# Varying a minibinder against a DUF4288 domain-containing protein

The target was a DUF4288 domain-containing protein, or possibly one domain of it: MSDRLSLSIFTIEVDGKPTLAFEAKRYSEAEAICGDEELRAKLSLLKSGDVTICGDNALLDVRLARPDEAAFYRQAAEASQSNDDLLLVYLVELDGPEDQQTE

The starting design was an 88-residue minibinder: SRIRRHRFRLRDRDVEVRYDLDEPDGLRITVGPPPDAPGDRISQLRIVFYARVPAERRLGDPEAVERFFREIAEVGLKLRRRAAAQRQ

Backbone model:
Amino acid sequence: MSDRLSLSIFTIEVDGKPTLAFEAKRYSEAEAICGDEELRAKLSLLKSGDVTICGDNALLDVRLARPDEAAFYRQAAEASQSNDDLLLVYLVELDGPEDQQTE
Amino acid sequence: SRIRRHRFRLRDRDVEVRYDLDEPDGLRITVGPPPDAPGDRISQLRIVFYARVPAERRLGDPEAVERFFREIAEVGLKLRRRAAAQRQ
């Protein structure tokens, strides 16, 4: 039997773009995470290439990770002590924090 | 390699962020409890993510760094609360 009911890897797409990967027990949990309004608000503060990764009216969908996304996630997991920890992997390159020019 | 460590408070606990400024194409960043945190591992949160950081040393401003990682950590904390509830 191939299903591990404990954890599966899920991917959130934002307007069709794979954006965030995480583990959850089942699809309903992943769906609740994906629909969380505070999650959307936090994602909207992050940018990639000077564009928010989650616009105000972006469509968020969740699905099982594709094989390449799952492989990327597992590489990140192997490089960390994630056995007891929650692992969160961003699938888009994020802009880092901007320095504030103080006058 | 230039390892940076930054500690800040998040919801009444200390959090340590570690990253390596010498990564050529992006930063692998780990957010988790500091090494001297009390030993209750049920509360641990670790977040690993990749970010592209231009060579301009944007990660040198402690306040900007704290804001950035706080925003990312808040996502992880919501996910951890859900995972703990599901394991109940």

The site had two main parts. The binder's fourth strand and the following loop ran along the target from Asp85 to Leu94, making backbone hydrogen bonds. Its second helix lay against target Ile33, Leu39, Leu46 and Leu88, a hydrophobic surface bordered by Asp36, Glu38 and Lys42.

All structures and outcomes came from a prediction model's assessment of each interface, and none was measured. Each mutant was built on the best design so far, called the incumbent, and compared with it. Mutations always refer to the binder.

## p.Arg46Val and p.Val48Leu

The first mutant combined p.Arg46Val and p.Val48Leu in the fourth strand. Arg46 had rested against target Asp85, while Val48 touched target Leu87 and paired with the backbone of Leu88. It ranked worse than the starting design, which was kept. The model could not place it reliably, leaving both the cause and each mutation's share unclear.

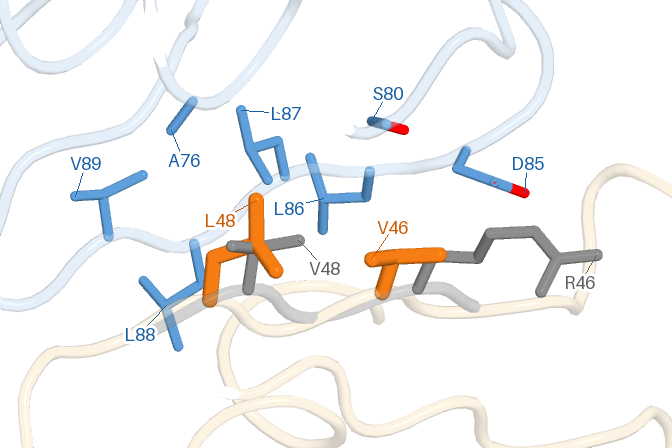
The mutations p.Arg46Val and p.Val48Leu, with old side chains in gray, new ones in orange and target residues, including Asp85, Leu87 and Leu88, in blue. Dashes in these pictures mark polar contacts in a single prediction; the text goes by what most predictions agree on, which may be fewer bonds.

## p.Phe68Val and p.Glu74Asp

In the second helix, p.Phe68Val removed a ring that lay against target Leu46, Gly96 and Pro97, and p.Glu74Asp shortened a side chain touching target Lys42 near the like-charged Glu38. The pair was predicted to bind far worse, with no dependable binding position. Loss of the ring's packing was a plausible cause, although the mutations were not separated.

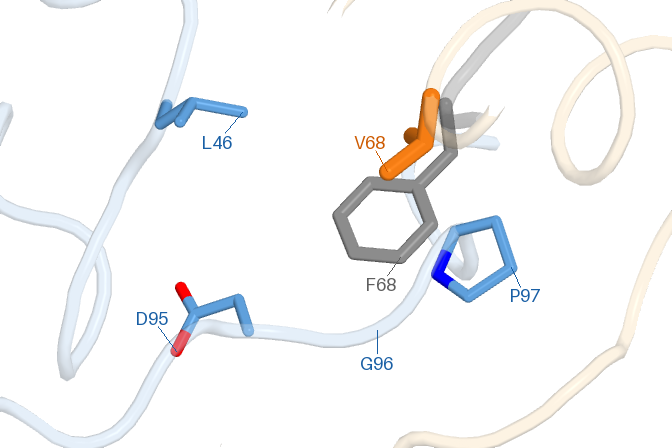
The mutation p.Phe68Val beside target Leu46, Gly96 and Pro97.

## p.Arg58Leu

The mutation p.Arg58Leu replaced an arginine in the first helix that only grazed target Pro97. This mutant ranked better and became the incumbent. Leu58 packed against Pro97, suggesting that a compact nonpolar side chain suited the proline ring. Nearby, binder Arg57 gained hydrogen bonds to the target backbone at Asp95 and Pro97, and binder Pro54 met Asp95. Binder Ile72 and Val75 lost their packing with target Leu46 and Leu39, respectively.

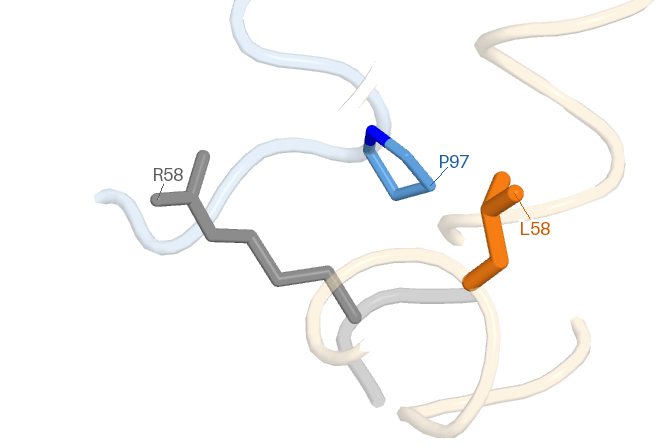
The mutation p.Arg58Leu near target Pro97, with the old binder superimposed on the new pose.

## p.Val48Ile

With p.Val48Ile, the strand gained one carbon where valine had touched target Leu87 and made backbone hydrogen bonds with Leu86 and Leu88. The ranking hardly moved, so the incumbent stayed. Isoleucine preserved those interactions and also reached target Asp85, but the extra contact apparently added little to the backbone pairing.

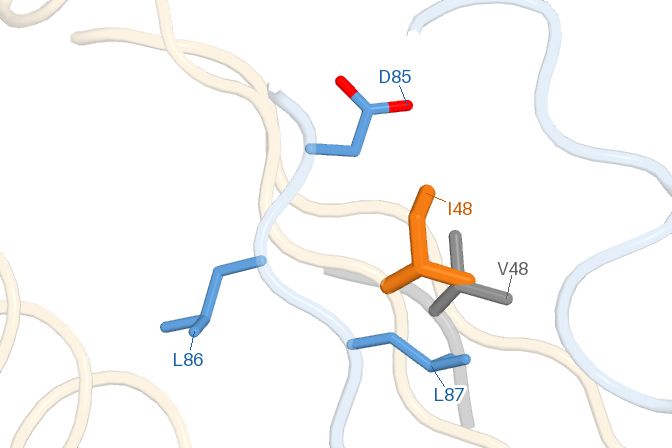
The mutation p.Val48Ile alongside target Asp85, Leu86 and Leu87.

## p.Val48Asn and p.Tyr50Pro

Two strand residues changed through p.Val48Asn and p.Tyr50Pro. Val48 had paired with target Leu86 and Leu88, and Tyr50 with target Leu88 and Tyr90, its ring resting on Phe72, Ala76 and Val89. The mutant came out far behind in the prediction and had no trustworthy pose. Proline lacks a backbone amide hydrogen and probably disrupted the pairing, though asparagine may have contributed.

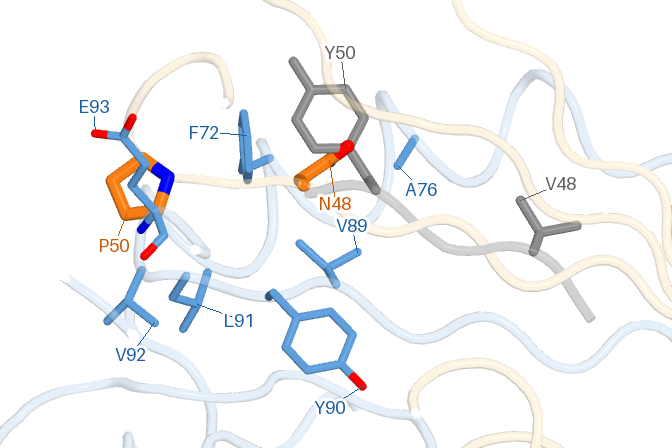
The mutations p.Val48Asn and p.Tyr50Pro, overlaid on the earlier pose, with target Phe72, Ala76, Val89 and Tyr90.

## p.Arg46Tyr

The mutation p.Arg46Tyr put a neutral ring where arginine had formed a salt bridge with target Asp85 and paired with the backbone of Leu86. Predicted binding was about the same. Tyrosine still touched Asp85 and kept the backbone bond, while binder Ile72 and Arg82 gained packing on target Leu46 and Asp36. The salt bridge therefore seemed dispensable.

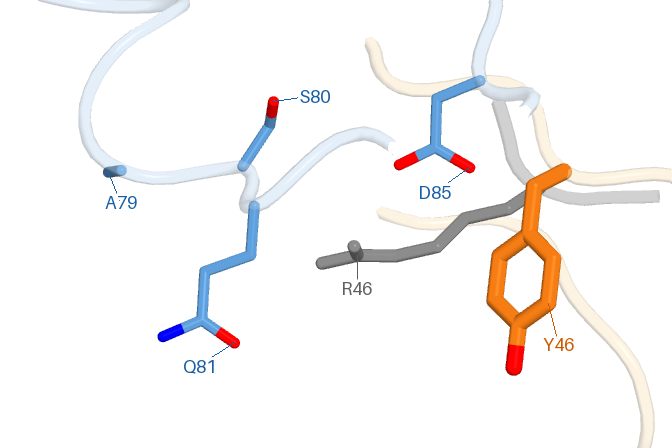
The mutation p.Arg46Tyr with target Ala79, Ser80, Gln81 and Asp85.

## p.Val53Tyr

In the loop after the fourth strand, p.Val53Tyr enlarged a residue that merely brushed target Leu94, Asp95 and Gly96. This mutant ranked far lower, and its placement was uncertain. Valine's sparse contacts did not explain the drop, though the loop may have lacked room for a large ring.

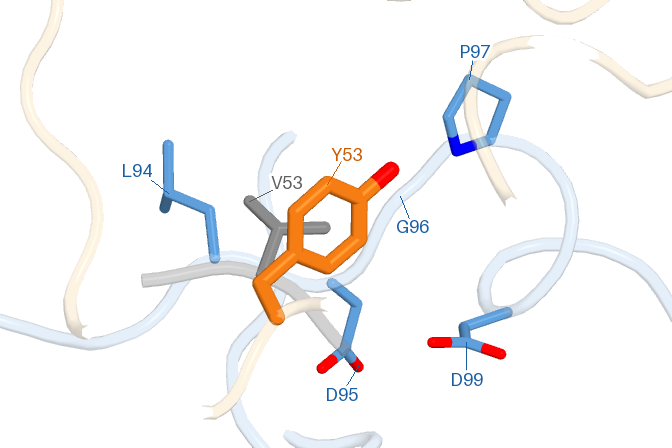
The mutation p.Val53Tyr next to target Leu94, Asp95 and Gly96.

## p.Val48Phe

An aromatic ring entered the strand with p.Val48Phe, where valine had touched target Leu87 between backbone bonds to Leu86 and Leu88. The mutant ranked level with the incumbent. Phenylalanine exchanged the Leu87 contact for one with target Asp85 and kept both bonds, suggesting that the position could accommodate bulk without profiting from it.

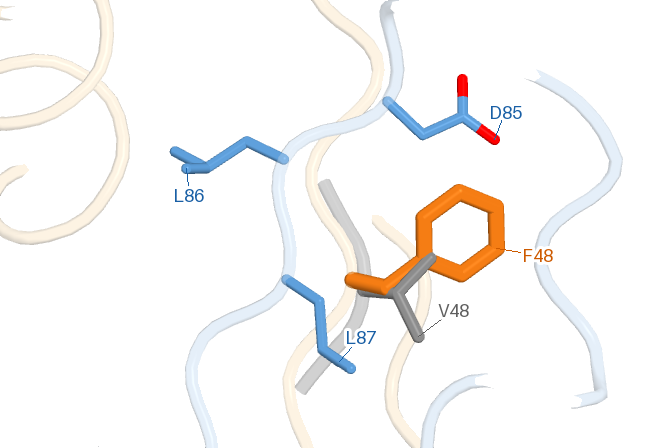
The mutation p.Val48Phe beside target Asp85, Leu86 and Leu87.

## p.Phe68Ile

The single mutation p.Phe68Ile replaced the second-helix ring that contacted target Leu46, Leu94, Gly96 and Pro97. It was predicted to impair binding severely, and no reliable complex emerged. Together with the earlier valine mutant, this suggested that hydrophobicity alone was insufficient. Smaller, beta-branched side chains probably could not span this patch, and they are also less suited to helices.

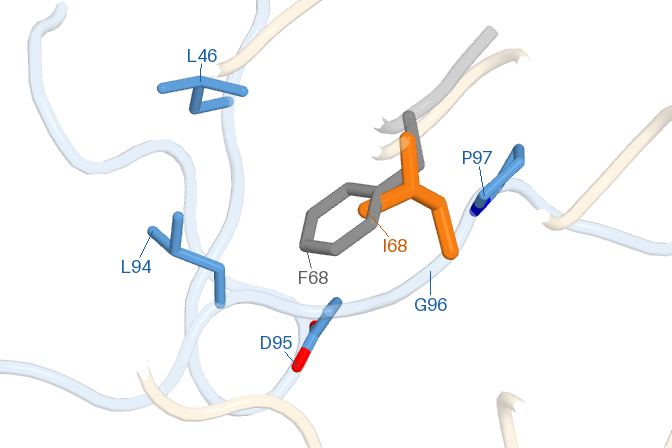
The mutation p.Phe68Ile among target Leu46, Leu94, Gly96 and Pro97.

## p.Val75Arg

Further along that helix, p.Val75Arg replaced a valine lying against target Lys42 and Leu43. The mutant ranked far worse, and the model found no convincing arrangement for it. A long, positive side chain was probably hard to bury on a largely nonpolar surface beside a lysine.

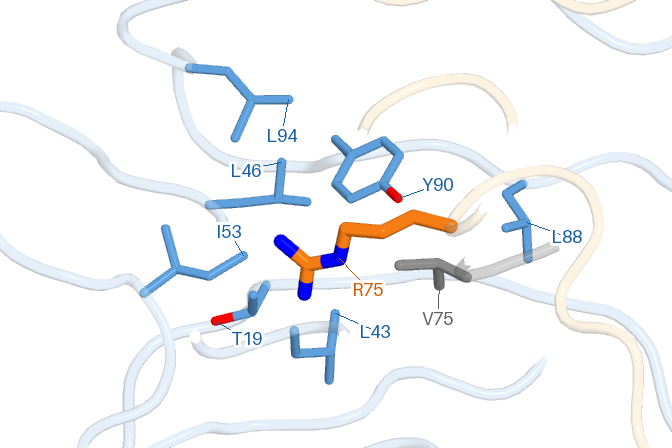
The mutation p.Val75Arg, overlaid on the earlier pose, with target Leu43, Leu46, Leu88 and Tyr90.

## p.Arg46Asp and p.Ile72Val

Here p.Arg46Asp reversed the charge of the strand residue bridged to target Asp85, while p.Ile72Val trimmed a helix residue only loosely touching target Leu46, Tyr90 and Leu94. The prediction showed little difference. Asp46 lost the Asp85 interaction but kept its backbone bond to target Leu86, and Val72 settled against target Leu46 and Tyr90. Binder Arg57 gained a salt bridge with target Asp99, while several packing contacts disappeared elsewhere. The charge at binder position 46 again appeared unimportant, although opposing effects could have cancelled.

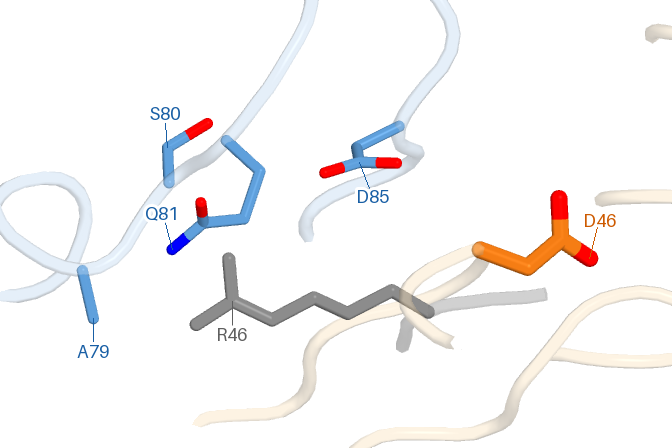
The mutation p.Arg46Asp near target Ala79, Ser80, Gln81 and Asp85.

## p.Val75Ile

The mutation p.Val75Ile slightly enlarged the helix residue resting on target Lys42 and Leu43. It ranked about equal to the incumbent and was not retained. Isoleucine kept both contacts and added target Leu46, so there seemed to be room for another nonpolar carbon but little reward for it.

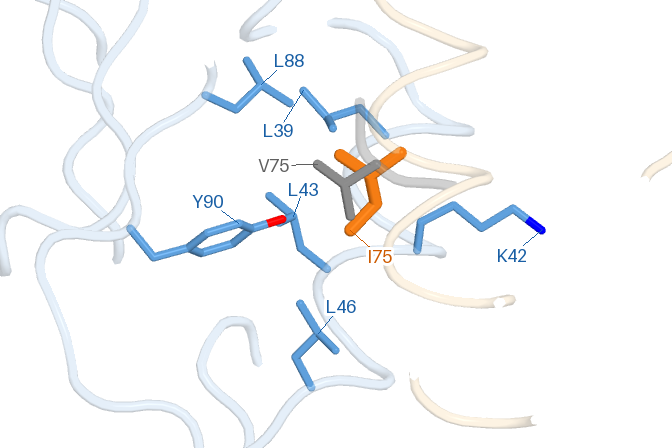
The mutation p.Val75Ile with target Leu39, Lys42, Leu43 and Leu46.

## p.Pro54Glu

In the loop following the strand, p.Pro54Glu replaced a proline that leaned on target Asp95. The mutant was predicted to bind much worse and could not be positioned with confidence. Removing proline may have loosened the loop, and the new negative charge may have been repelled by target Glu93 and Asp95.

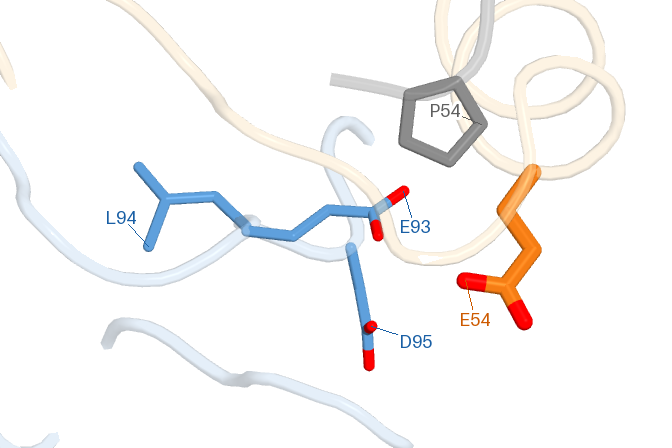
The mutation p.Pro54Glu, overlaid on the earlier pose, beside target Glu93, Leu94 and Asp95.

## p.Val48Ala and p.Arg82His

This mutant joined p.Val48Ala in the strand with p.Arg82His in the second helix. Val48 had touched target Leu87, while Arg82 lay against target Ala32 and Ile33 and formed a salt bridge with Asp36. The pair came out ahead in the prediction, and both mutations were carried forward.

Ala48 kept its backbone bonds and touched target Asp84. His82 retained arginine's packing and hydrogen-bonded to target Asp36. Binder Leu45 and Arg46 gained interactions with target Asp85, whereas binder Lys78 lost its salt bridge to Asp36. Alanine may have let the strand settle differently, or histidine may have fitted the edge of the site more neatly, but neither was tested alone.

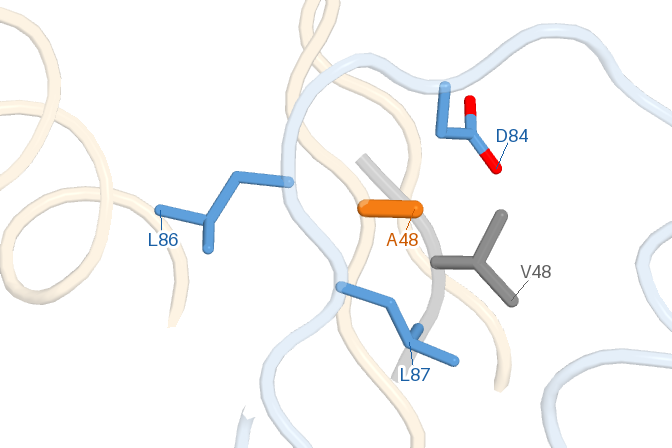
The mutation p.Val48Ala alongside target Asp84, Leu86 and Leu87.

## p.Tyr50Met and p.Pro54His

The mutation p.Tyr50Met replaced the strand's ring on target Phe72, Ala76 and Val89, and p.Pro54His replaced the loop proline, which now touched target Glu93. This mutant ranked much lower than the new incumbent. Met50 preserved the backbone pairing but packed only against Ala76, and His54 hydrogen-bonded to Glu93. Binder Arg52 also lost contact with target Phe72. Reduced aromatic packing, a more flexible loop or both could have been responsible.

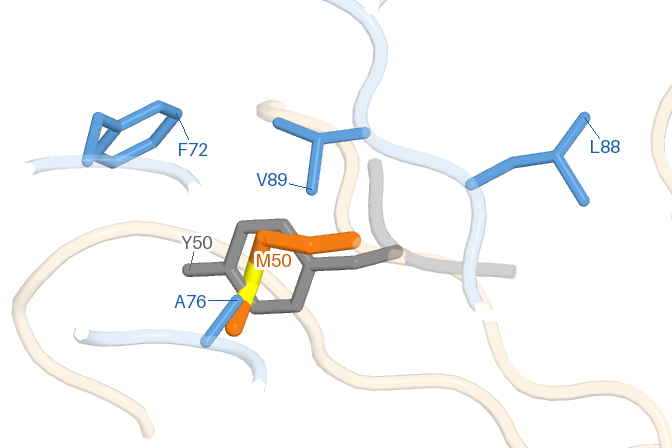
The mutation p.Tyr50Met with target Phe72, Ala76, Leu88 and Val89.

## p.Phe49Ile

With p.Phe49Ile, a branched aliphatic side chain replaced a strand phenylalanine that touched target Leu88. The mutation was predicted to improve binding greatly, and this mutant became the incumbent. Ile49 contacted both Leu88 and Tyr90 of the target. In the binder's second helix, Val75 gained packing on target Leu39 and Leu88, and Ile72 gained a backbone hydrogen bond to target Tyr90, although the recently added contacts with target Asp85 disappeared. Isoleucine favors strands, and its smaller size may have let the helix seat more closely.

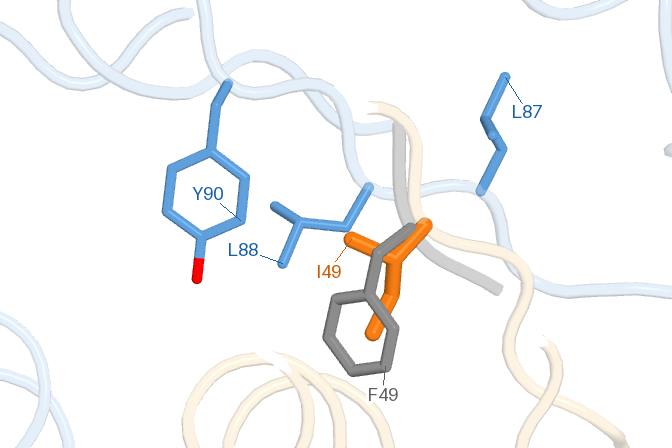
The mutation p.Phe49Ile next to target Leu87, Leu88 and Tyr90.

## p.Glu71Leu

The mutation p.Glu71Leu removed a charge from the second helix, where glutamate had rested on target Leu45. Predicted binding was essentially unchanged. Leucine reached target Lys42 and Leu46 as well, but binder Val75 lost its contact with Lys42, and binder Ile72 its bond to target Tyr90. The local gains may have been offset by these losses.

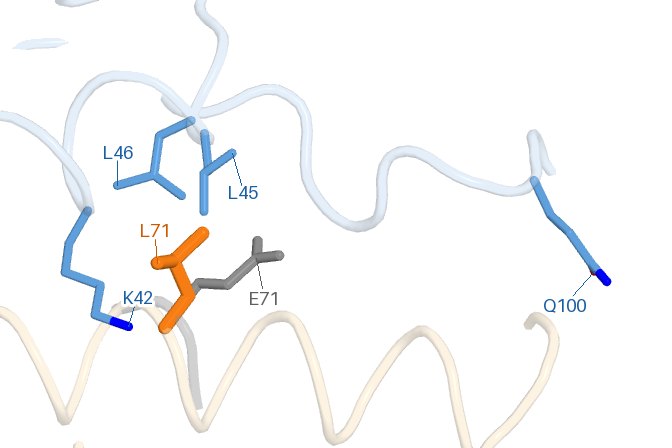
The mutation p.Glu71Leu beside target Lys42, Leu45 and Leu46.

## p.Arg28Phe and p.Arg57Lys

Two arginines changed through p.Arg28Phe in the third strand and p.Arg57Lys in the first helix. Both had hydrogen-bonded to the target backbone, Arg28 at Ala76 and Arg57 at Asp95 and Pro97. The mutant ranked roughly even with the incumbent, which was kept. Phe28 packed against target Ala79 and Ser80, Lys57 only skimmed the target loop, and binder Arg18 gained a hydrogen bond to the backbone of Ala79. The new contacts may have compensated, or the lost bonds may have mattered little.

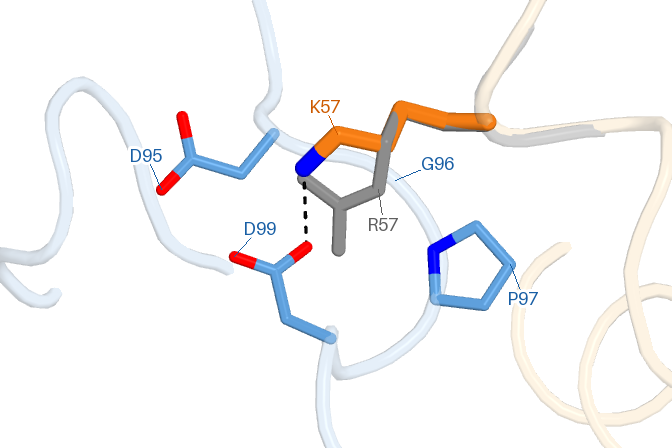
The mutation p.Arg57Lys near target Asp95, Gly96, Pro97 and Asp99.

## The design with p.Val48Ala, p.Phe49Ile, p.Arg58Leu and p.Arg82His

The best design overall carried these four mutations: SRIRRHRFRLRDRDVEVRYDLDEPDGLRITVGPPPDAPGDRISQLRIAIYARVPAERLLGDPEAVERFFREIAEVGLKLRRHAAAQRQ

It ranked far better than the starting design, and its interface was predicted with confidence.

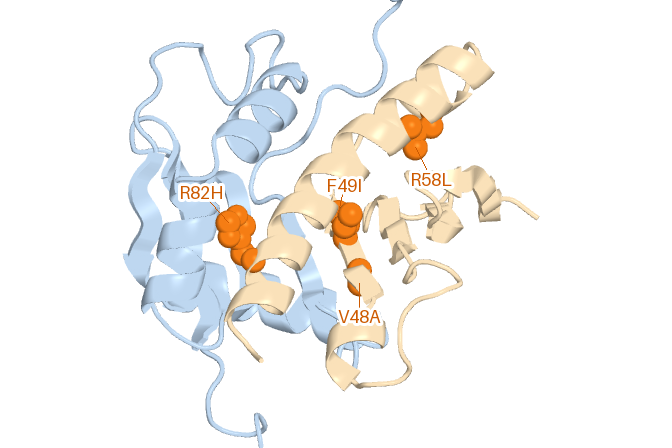
The whole final complex, with the target in pale blue, the binder in pale orange and the side chains that differ from the start as orange spheres.

## What the target wanted from a binder

The predictions favored a binder strand paired with the target backbone at Leu86, Leu88 and Tyr90. On that strand, they preferred isoleucine to phenylalanine at position 49 and supported keeping Tyr50 against target Phe72, Ala76 and Val89. Binder positions 46 and 48 accepted varied side chains, though not every combination.

On the binder's second helix, they favored phenylalanine at 68 and a modest nonpolar residue, valine or isoleucine, at 75. Histidine at 82 was favored in combination with alanine at 48. Facing the target's loop from Glu93 to Pro97, the preferred binder kept Val53 and Pro54 and carried leucine at 58.

The changes to avoid in the binder, according to the predictions, were a smaller branched residue at 68, arginine at 75, a bulky ring at 53 and replacement of Pro54. Replacing Tyr50 also looked unfavorable, although it was only tried alongside other mutations. Extra contacts alone often left the ranking unchanged, and the model appeared to favor side chains that let the strand, loop and helix fit the target together.